Target, a T9SS type A sorting domain-containing protein from Porphyromonas: MSSIIATGEEPSEEERDEPKEFNEILGDTQIRLYPNSVESVLTISIGSLEDKGKYAIFNMHGSLVLQGSLNHGDTKVDMSRLPAGNYAMRLFIGKEQSTWKIIKK

Starting minibinder, 69 residues: SNLEFDLDDEEDMERFLAAVRKIRGRFLKKFYGDKAGEVDLEDEKVQEMFVDYLMAVMKNEEEMEEVLQ

Predicted structure:
């Protein structure tokens, strides 16, 4: 008898075509950003933070608009006073750095 | 390294922001050429294109080193 149901590998879907949140691993740290379109508050969720972490948000003219420290777990960033538009955020965790797109509504 | 920034250091923050502005200039020239001065940076589509370009450059260490020269 050889009708064993193949437990095929399920495709691992880390595709982010239109996500409500962004996920990424930076070094050994998992990072989640949500929502991907911000009305007031952006949440930066850090799974494991061994070193001090920082964020800096800047506008498309290259000006800093917000900055702060990252927390283990959730960091809430109040963007409610920022004009609607596109922003970018730089995360700095230990020696690792990443840049993220932020859409403010 | 030249690619590392301490965001608590005001000089490093300014160096990073200067890099962002240099990348913006390269973006405008690459995608709009002689019409770069007519580009509306408040246009949502322009901003989306620039952010995507910026993220691609910043993930490429060779390009970032070139920007930071």
């Amino acid at each position: 008898m050889s009708s064993i149901i193949a437990t095929g590998e399920e495709p691992s879907e880390e595709e982010r075509d239109e996500p409500k949140e962004f996920n990424e691993i930076l070094g050994d740290t998992q990072i989640r950003l949500y929502p991907n379109s911000v009305e007031s508050v952006l949440t930066i969720s850090i799974g494991s933070l061994e070193d001090k972490g920082k964020y800096a948000i800047f506008n498309m003219h290259g000006s800093l608009v917000l900055q702060g420290s990252l927390n283990h777990g959730d960091t809430k960033v109040d963007m409610s006073r920022l004009p609607a538009g596109n922003y970018a955020m730089r995360l700095f965790i230990g020696k690792e750095q990443s840049t993220w797109k932020i859409i403010k509504k | 390294s030249n690619l590392e920034f301490d965001l608590d250091d005001e000089e490093d923050m300014e160096r990073f922001l200067a890099a962002v502005r240099k990348i913006r200039g390269r973006f405008l020239k690459k995608f709009y050429g002689d019409k770069a001065g007519e580009v509306d940076l408040e246009d949502e589509k322009v901003q989306e294109m620039f952010v995507d370009y910026l993220m691609a450059v910043m993930k490429n260490e060779e390009e970032m080193e070139e920007v930071l020269q």

The site on the target is a face of strands bearing Phe58, Asn86, Arg90, Phe92, Thr99 and Lys101, together with a loop carrying Met60, His61, Gly62 and Leu64. The binder meets it with two helices and their neighbouring loops. All structures and binding outcomes here are computed predictions, with no experimental measurement behind them. Each candidate mutates the incumbent, the best binder so far.

The first candidate combines R21K and L54D. Binder Arg21, in helix 1, lies against target Gly62 and hydrogen bonds to its backbone, while Leu54, in helix 2, rests on target Phe58. Predicted binding is much weaker. No reliable bound arrangement emerges, so new contacts cannot be read. A carboxylate beside a phenyl ring is probably costly, and lysine may not reproduce arginine's hydrogen bond, but either could be responsible.

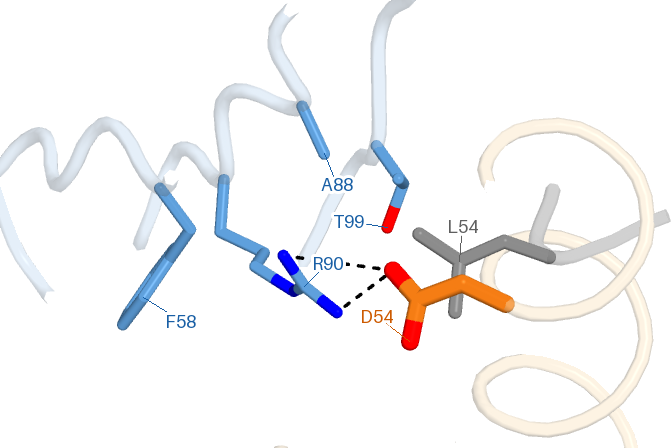
L54D near target Phe58, Ala88, Arg90 and Thr99, with the old side chain in gray, the new one in orange and target residues in blue. Only one of the repeated predictions is pictured each time, with dashes for its possible hydrogen bonds; a bond that most other predictions lack is treated as absent in the text.

M13D and F50I replace binder Met13, which touches target Leu64, and binder Phe50, which sits against target Met60. Predicted affinity decreases sharply, and the binder again cannot be placed with confidence. Both original contacts are hydrophobic, so adding a charge at one or losing the ring at the other may undermine the fit.

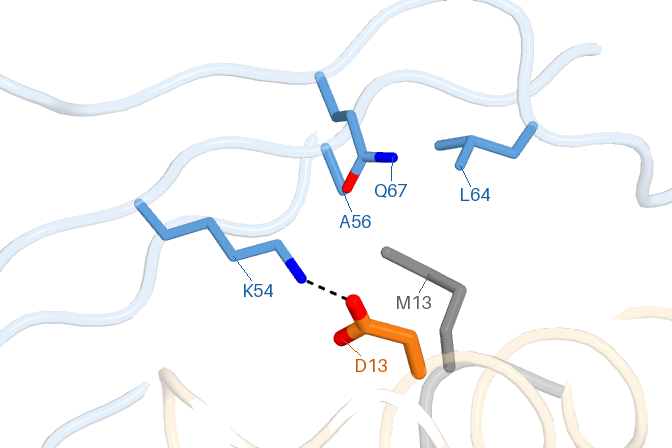
M13D with target Lys54, Ala56, Leu64 and Gln67.

Next come Q47E and F50M, both in helix 2. Binder Gln47 hydrogen bonds to the backbone and side chain of target Asn86 and, like binder Phe50, touches target Met60. This candidate is inferior by the score. Both new residues still reach that methionine, but the Asn86 contacts at position 47 vanish. Glutamate lacks glutamine's amide donor, a plausible cause, although F50M may contribute.

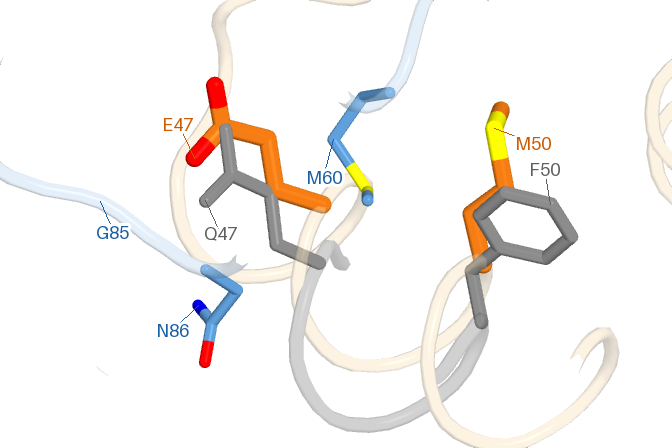
Q47E and F50M beside target Met60, Gly85 and Asn86.

D6I and R21Y change binder Asp6, a loop residue that only grazes target Phe92, and binder Arg21, the partner of the target's Gly62 backbone. The modelled interaction gets far weaker, with no trustworthy placement of the binder. Both candidates that replace Arg21 end this way, which suggests that its long, hydrogen-donating side chain matters, though neither changes it alone.

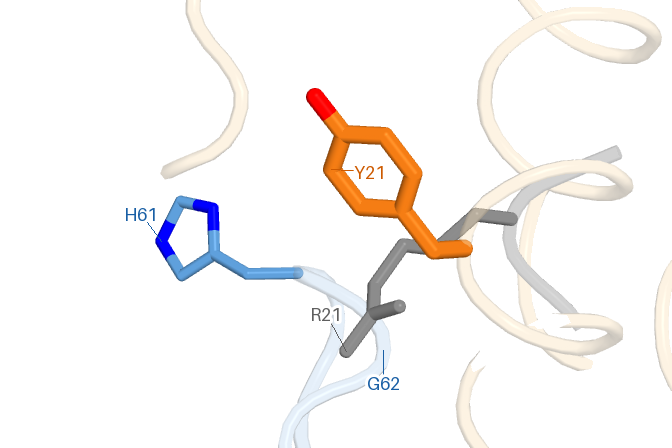
R21Y beside target His61 and Gly62.

G25D alters a helix 1 glycine that has no lasting contact with the target. The predicted effect is positive, and this candidate becomes the incumbent. Binder Asp25 makes no lasting contact either, and binder Met55 slips off target Thr99, so the interface does not explain the gain. Replacing a flexible glycine may steady the helix.

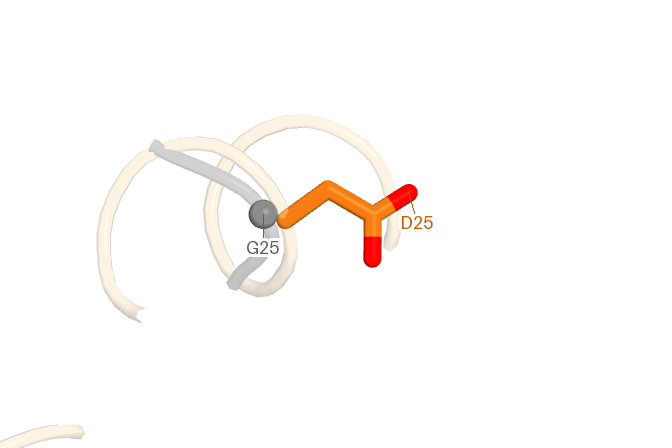
G25D, with no target residue near enough to be drawn.

R24H replaces binder Arg24, which hydrogen bonds from helix 1 to the backbone of target His61. Predicted binding is much weaker than the incumbent's. The histidine lies against target His61 and Gly62 but bonds to the Met60 backbone instead, and binder Arg21 loses its hold on Gly62. The shorter side chain seems to shift how the helix meets the target loop, at a cost that new packing elsewhere does not repay.

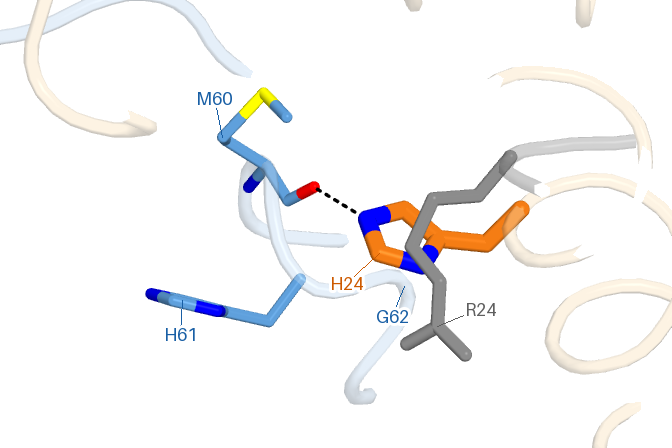
R24H with target Met60, His61 and Gly62.

L41E and M55K arrive together. Binder Leu41, in the loop between the helices, touches target His61, and binder Met55 touches target Lys101. Predicted affinity increases, and both mutations join G25D in the incumbent. Glu41 hydrogen bonds to target His61 and also reaches Met60, while Lys55 lies on target Thr99. Binder Arg24, Phe27 and Leu28 close in on Met60 as binder Val51 leaves it. A polar partner for the histidine and fuller cover of the methionine could explain the gain, but the credit cannot be divided between the mutations.

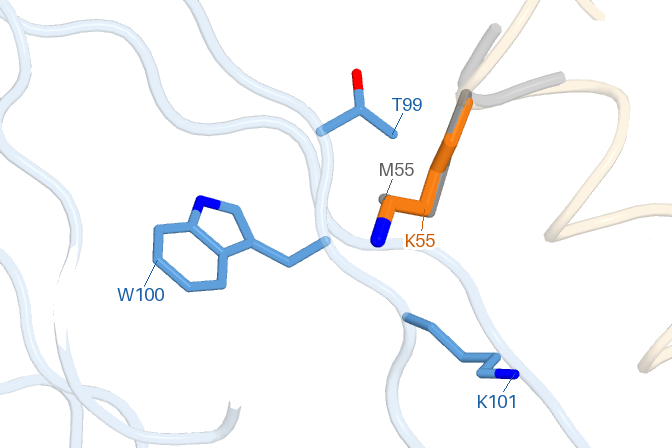
M55K near target Thr99, Trp100 and Lys101.

R24I and K55N exchange binder Arg24, which touches target Met60 and bonds to the His61 backbone, and binder Lys55, which rests on target Thr99. By the score, the result is far inferior. Ile24 still touches the target loop and Asn55 still meets Thr99, but the backbone bond is gone, as is the bond from binder Glu42 to His61. An isoleucine side chain cannot donate a hydrogen bond, so, as with R24H, packing alone appears insufficient. The share due to K55N is unknown.

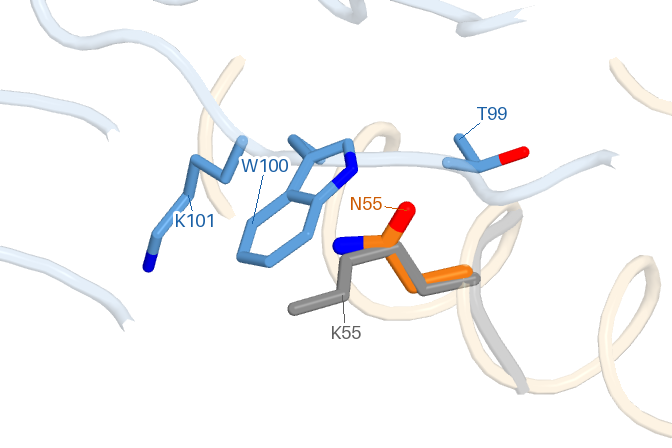
K55N near target Thr99, Trp100 and Lys101.

In the next candidate, E41L is paired with Q47K. Binder Glu41 bonds to target His61, binder Gln47 bonds to the backbone of target Asn86, and both touch target Met60. The predicted effect is strongly negative. Leu41 retains only packing against His61, and Lys47 touches Met60 and Asn86 without the backbone bond. Each position keeps its proximity but loses its polar link, which probably accounts for the decline.

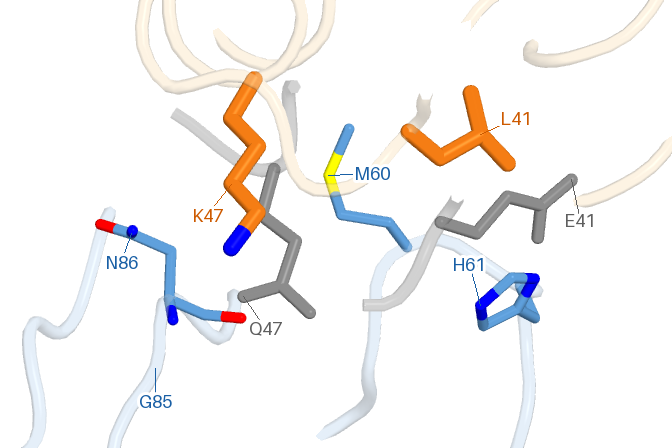
Q47K and E41L among target Met60, His61, Gly85 and Asn86.

L3F and Q47K modify binder Leu3, which brushes target Gln97, and binder Gln47, with its contacts to target Met60 and Asn86. The modelled interaction gets much weaker. The binder docks differently, and neither new residue holds a stable contact. Every replacement of Gln47 loses the Asn86 backbone bond, suggesting that it helps to position helix 2, although a second mutation is always present.

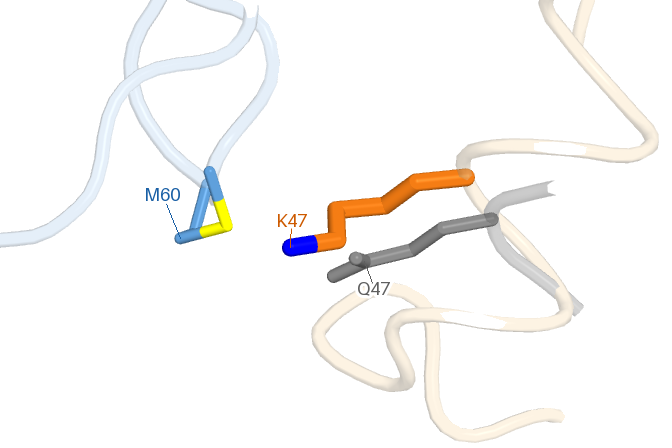
Q47K near target Met60, with the old binder laid onto the new pose.

F5L and L28A affect binder Phe5, in light contact with target Arg90, Phe92 and Gln97, and binder Leu28, which leans on target Met60. Predicted affinity decreases greatly. Leu5 only skims Phe92, Ala28 has no persistent target contact, and binder Phe27 also leaves Met60. Binder Arg21 loses its bond to target Gly62 as well. The larger side chains may support neighbouring contacts, though their separate roles are unresolved.

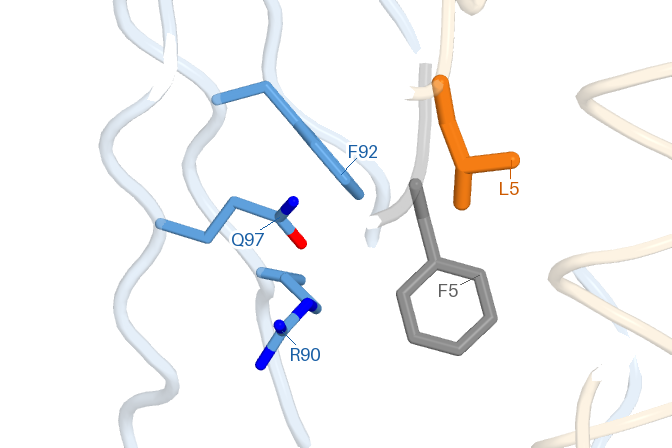
F5L with target Arg90, Phe92 and Gln97.

V46L and K55E both lie in helix 2, where Val46 touches target Met60 and Lys55 touches target Thr99. This pair makes predicted binding far weaker. Leu46 loses steady contact, and Glu55 only grazes target Thr99, Trp100 and Lys101, forming no salt bridge despite the nearby positive charge. Binder Leu28 and Glu41 leave Met60, and binder Arg24 loses its backbone bond. The bulkier leucine may disturb the cluster around Met60, but the charge reversal could also matter.

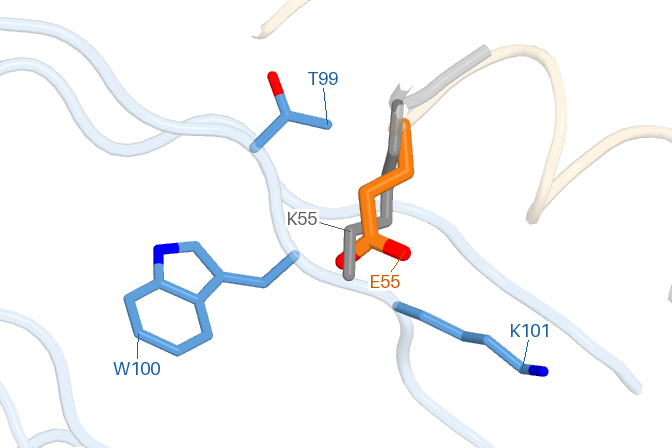
K55E near target Thr99, Trp100 and Lys101.

E42Q and F50I replace binder Glu42, a hydrogen bond partner of target His61, and binder Phe50, on target Met60. The candidate proves far inferior by the score. Gln42 keeps the bond and Ile50 keeps the contact, yet binder Arg24, Phe27 and Leu28 all withdraw from Met60. All three candidates lacking Phe50 fare worse, so its ring may organize this pocket. Losing the charge at position 42 remains another possible cause.

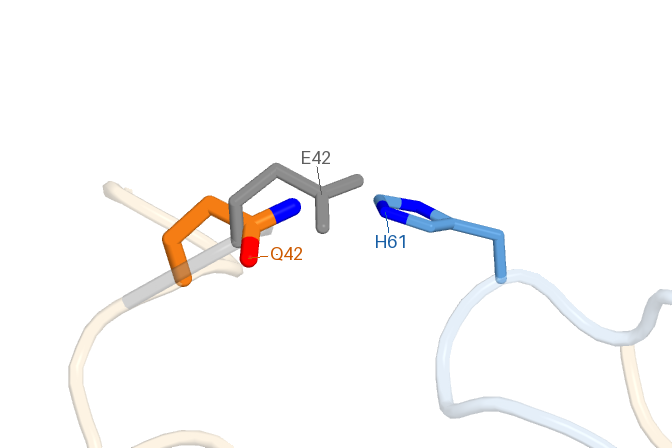
E42Q beside target His61.

E44P changes binder Glu44, early in helix 2, which touches target Gly85 and bonds through its own backbone to target Asn86. Predicted binding is essentially unchanged, and the incumbent stays. Pro44 preserves the backbone bond and gives up the Gly85 contact. Proline is often tolerated at the start of a helix, and the glutamate side chain appears dispensable.

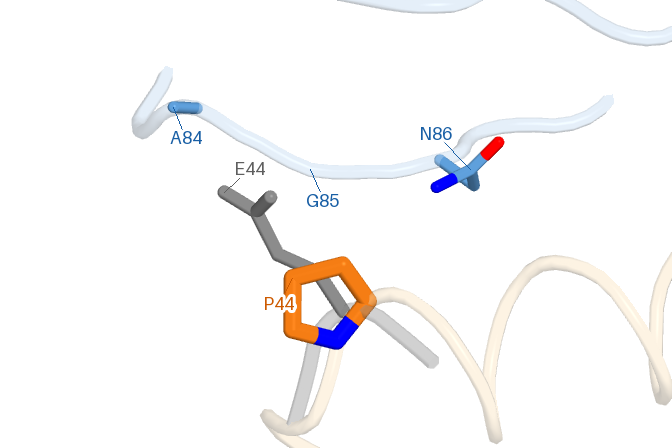
E44P with target Ala84, Gly85 and Asn86.

E44P is then combined with E48N. Binder Glu44 contacts target Gly85 and Asn86 as before, and binder Glu48 forms a salt bridge with target Lys101. The modelled interaction gets stronger, and both mutations enter the incumbent. Pro44 again keeps the backbone bond, while Asn48 hydrogen bonds to Lys101. Since E44P alone is neutral, the gain points to E48N, at least alongside the proline. Binder Asp52 also pairs with Lys101, so a neutral amide may satisfy the lysine while easing repulsion along an acidic helix.

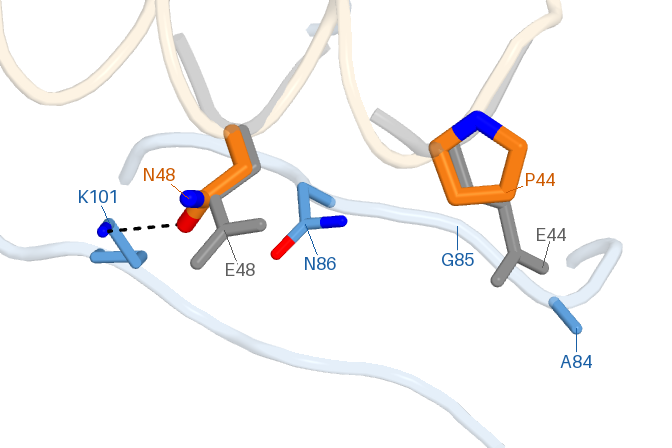
E44P and E48N with target Ala84, Gly85, Asn86 and Lys101.

R24H is tried on this incumbent, in which binder Arg24 touches target Met60 and bonds to the His61 backbone. Predicted affinity decreases steeply. As before, the histidine bonds to the Met60 backbone instead, and binder Arg21 lets go of target Gly62. The same pattern in two backgrounds supports the idea that arginine's reach keeps helix 1 aligned with the target loop.

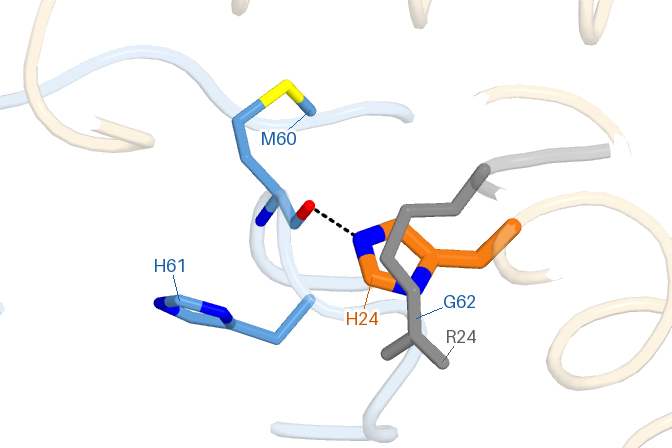
R24H beside target Met60, His61 and Gly62.

The best design overall carries G25D, L41E, E44P, E48N and M55K. Its predicted binding is much stronger than that of the starting design, and its interface is modelled with confidence.

Final sequence: SNLEFDLDDEEDMERFLAAVRKIRDRFLKKFYGDKAGEVDEEDPKVQNMFVDYLKAVMKNEEEMEEVLQ

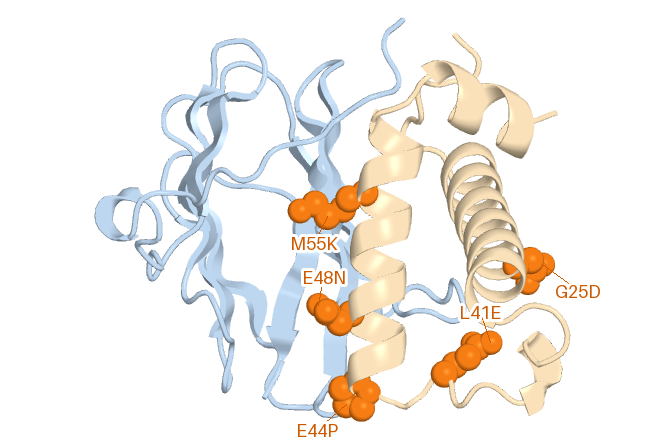
The whole final complex, with the target in pale blue, the binder in pale orange and the side chains that differ from the start as orange spheres.

The predictions favor a binder that grips the target loop from Met60 to Gly62 with both hydrogen bonds and packing. Arginine at binder position 24 has the clearest support, bonding to the loop's backbone as binder Arg21 does. Glutamates at binder positions 41 and 42 engage target His61, while binder Phe27, Val46 and Phe50 give target Met60 a hydrophobic surround. On the strands, the favored design covers target Phe58 with nonpolar residues at binder positions 16, 17, 20 and 54, and offers the target's Asn86 backbone a glutamine at 47. It meets target Lys101 with binder Asn48 and Asp52, and target Thr99 with binder Lys55. Away from the interface, aspartate is preferred to glycine at binder position 25.

The predictions disfavor shortening binder Arg24. On the less certain evidence of paired mutations, they also argue against replacing binder Arg21, Gln47 or Phe50, placing aspartate at the hydrophobic positions 13 and 54, trimming positions 5 and 28, or combining a bulkier residue at 46 with an acid at 55. Extra packing elsewhere, such as on target Phe92, repeatedly fails to offset a loosened hold on the target loop.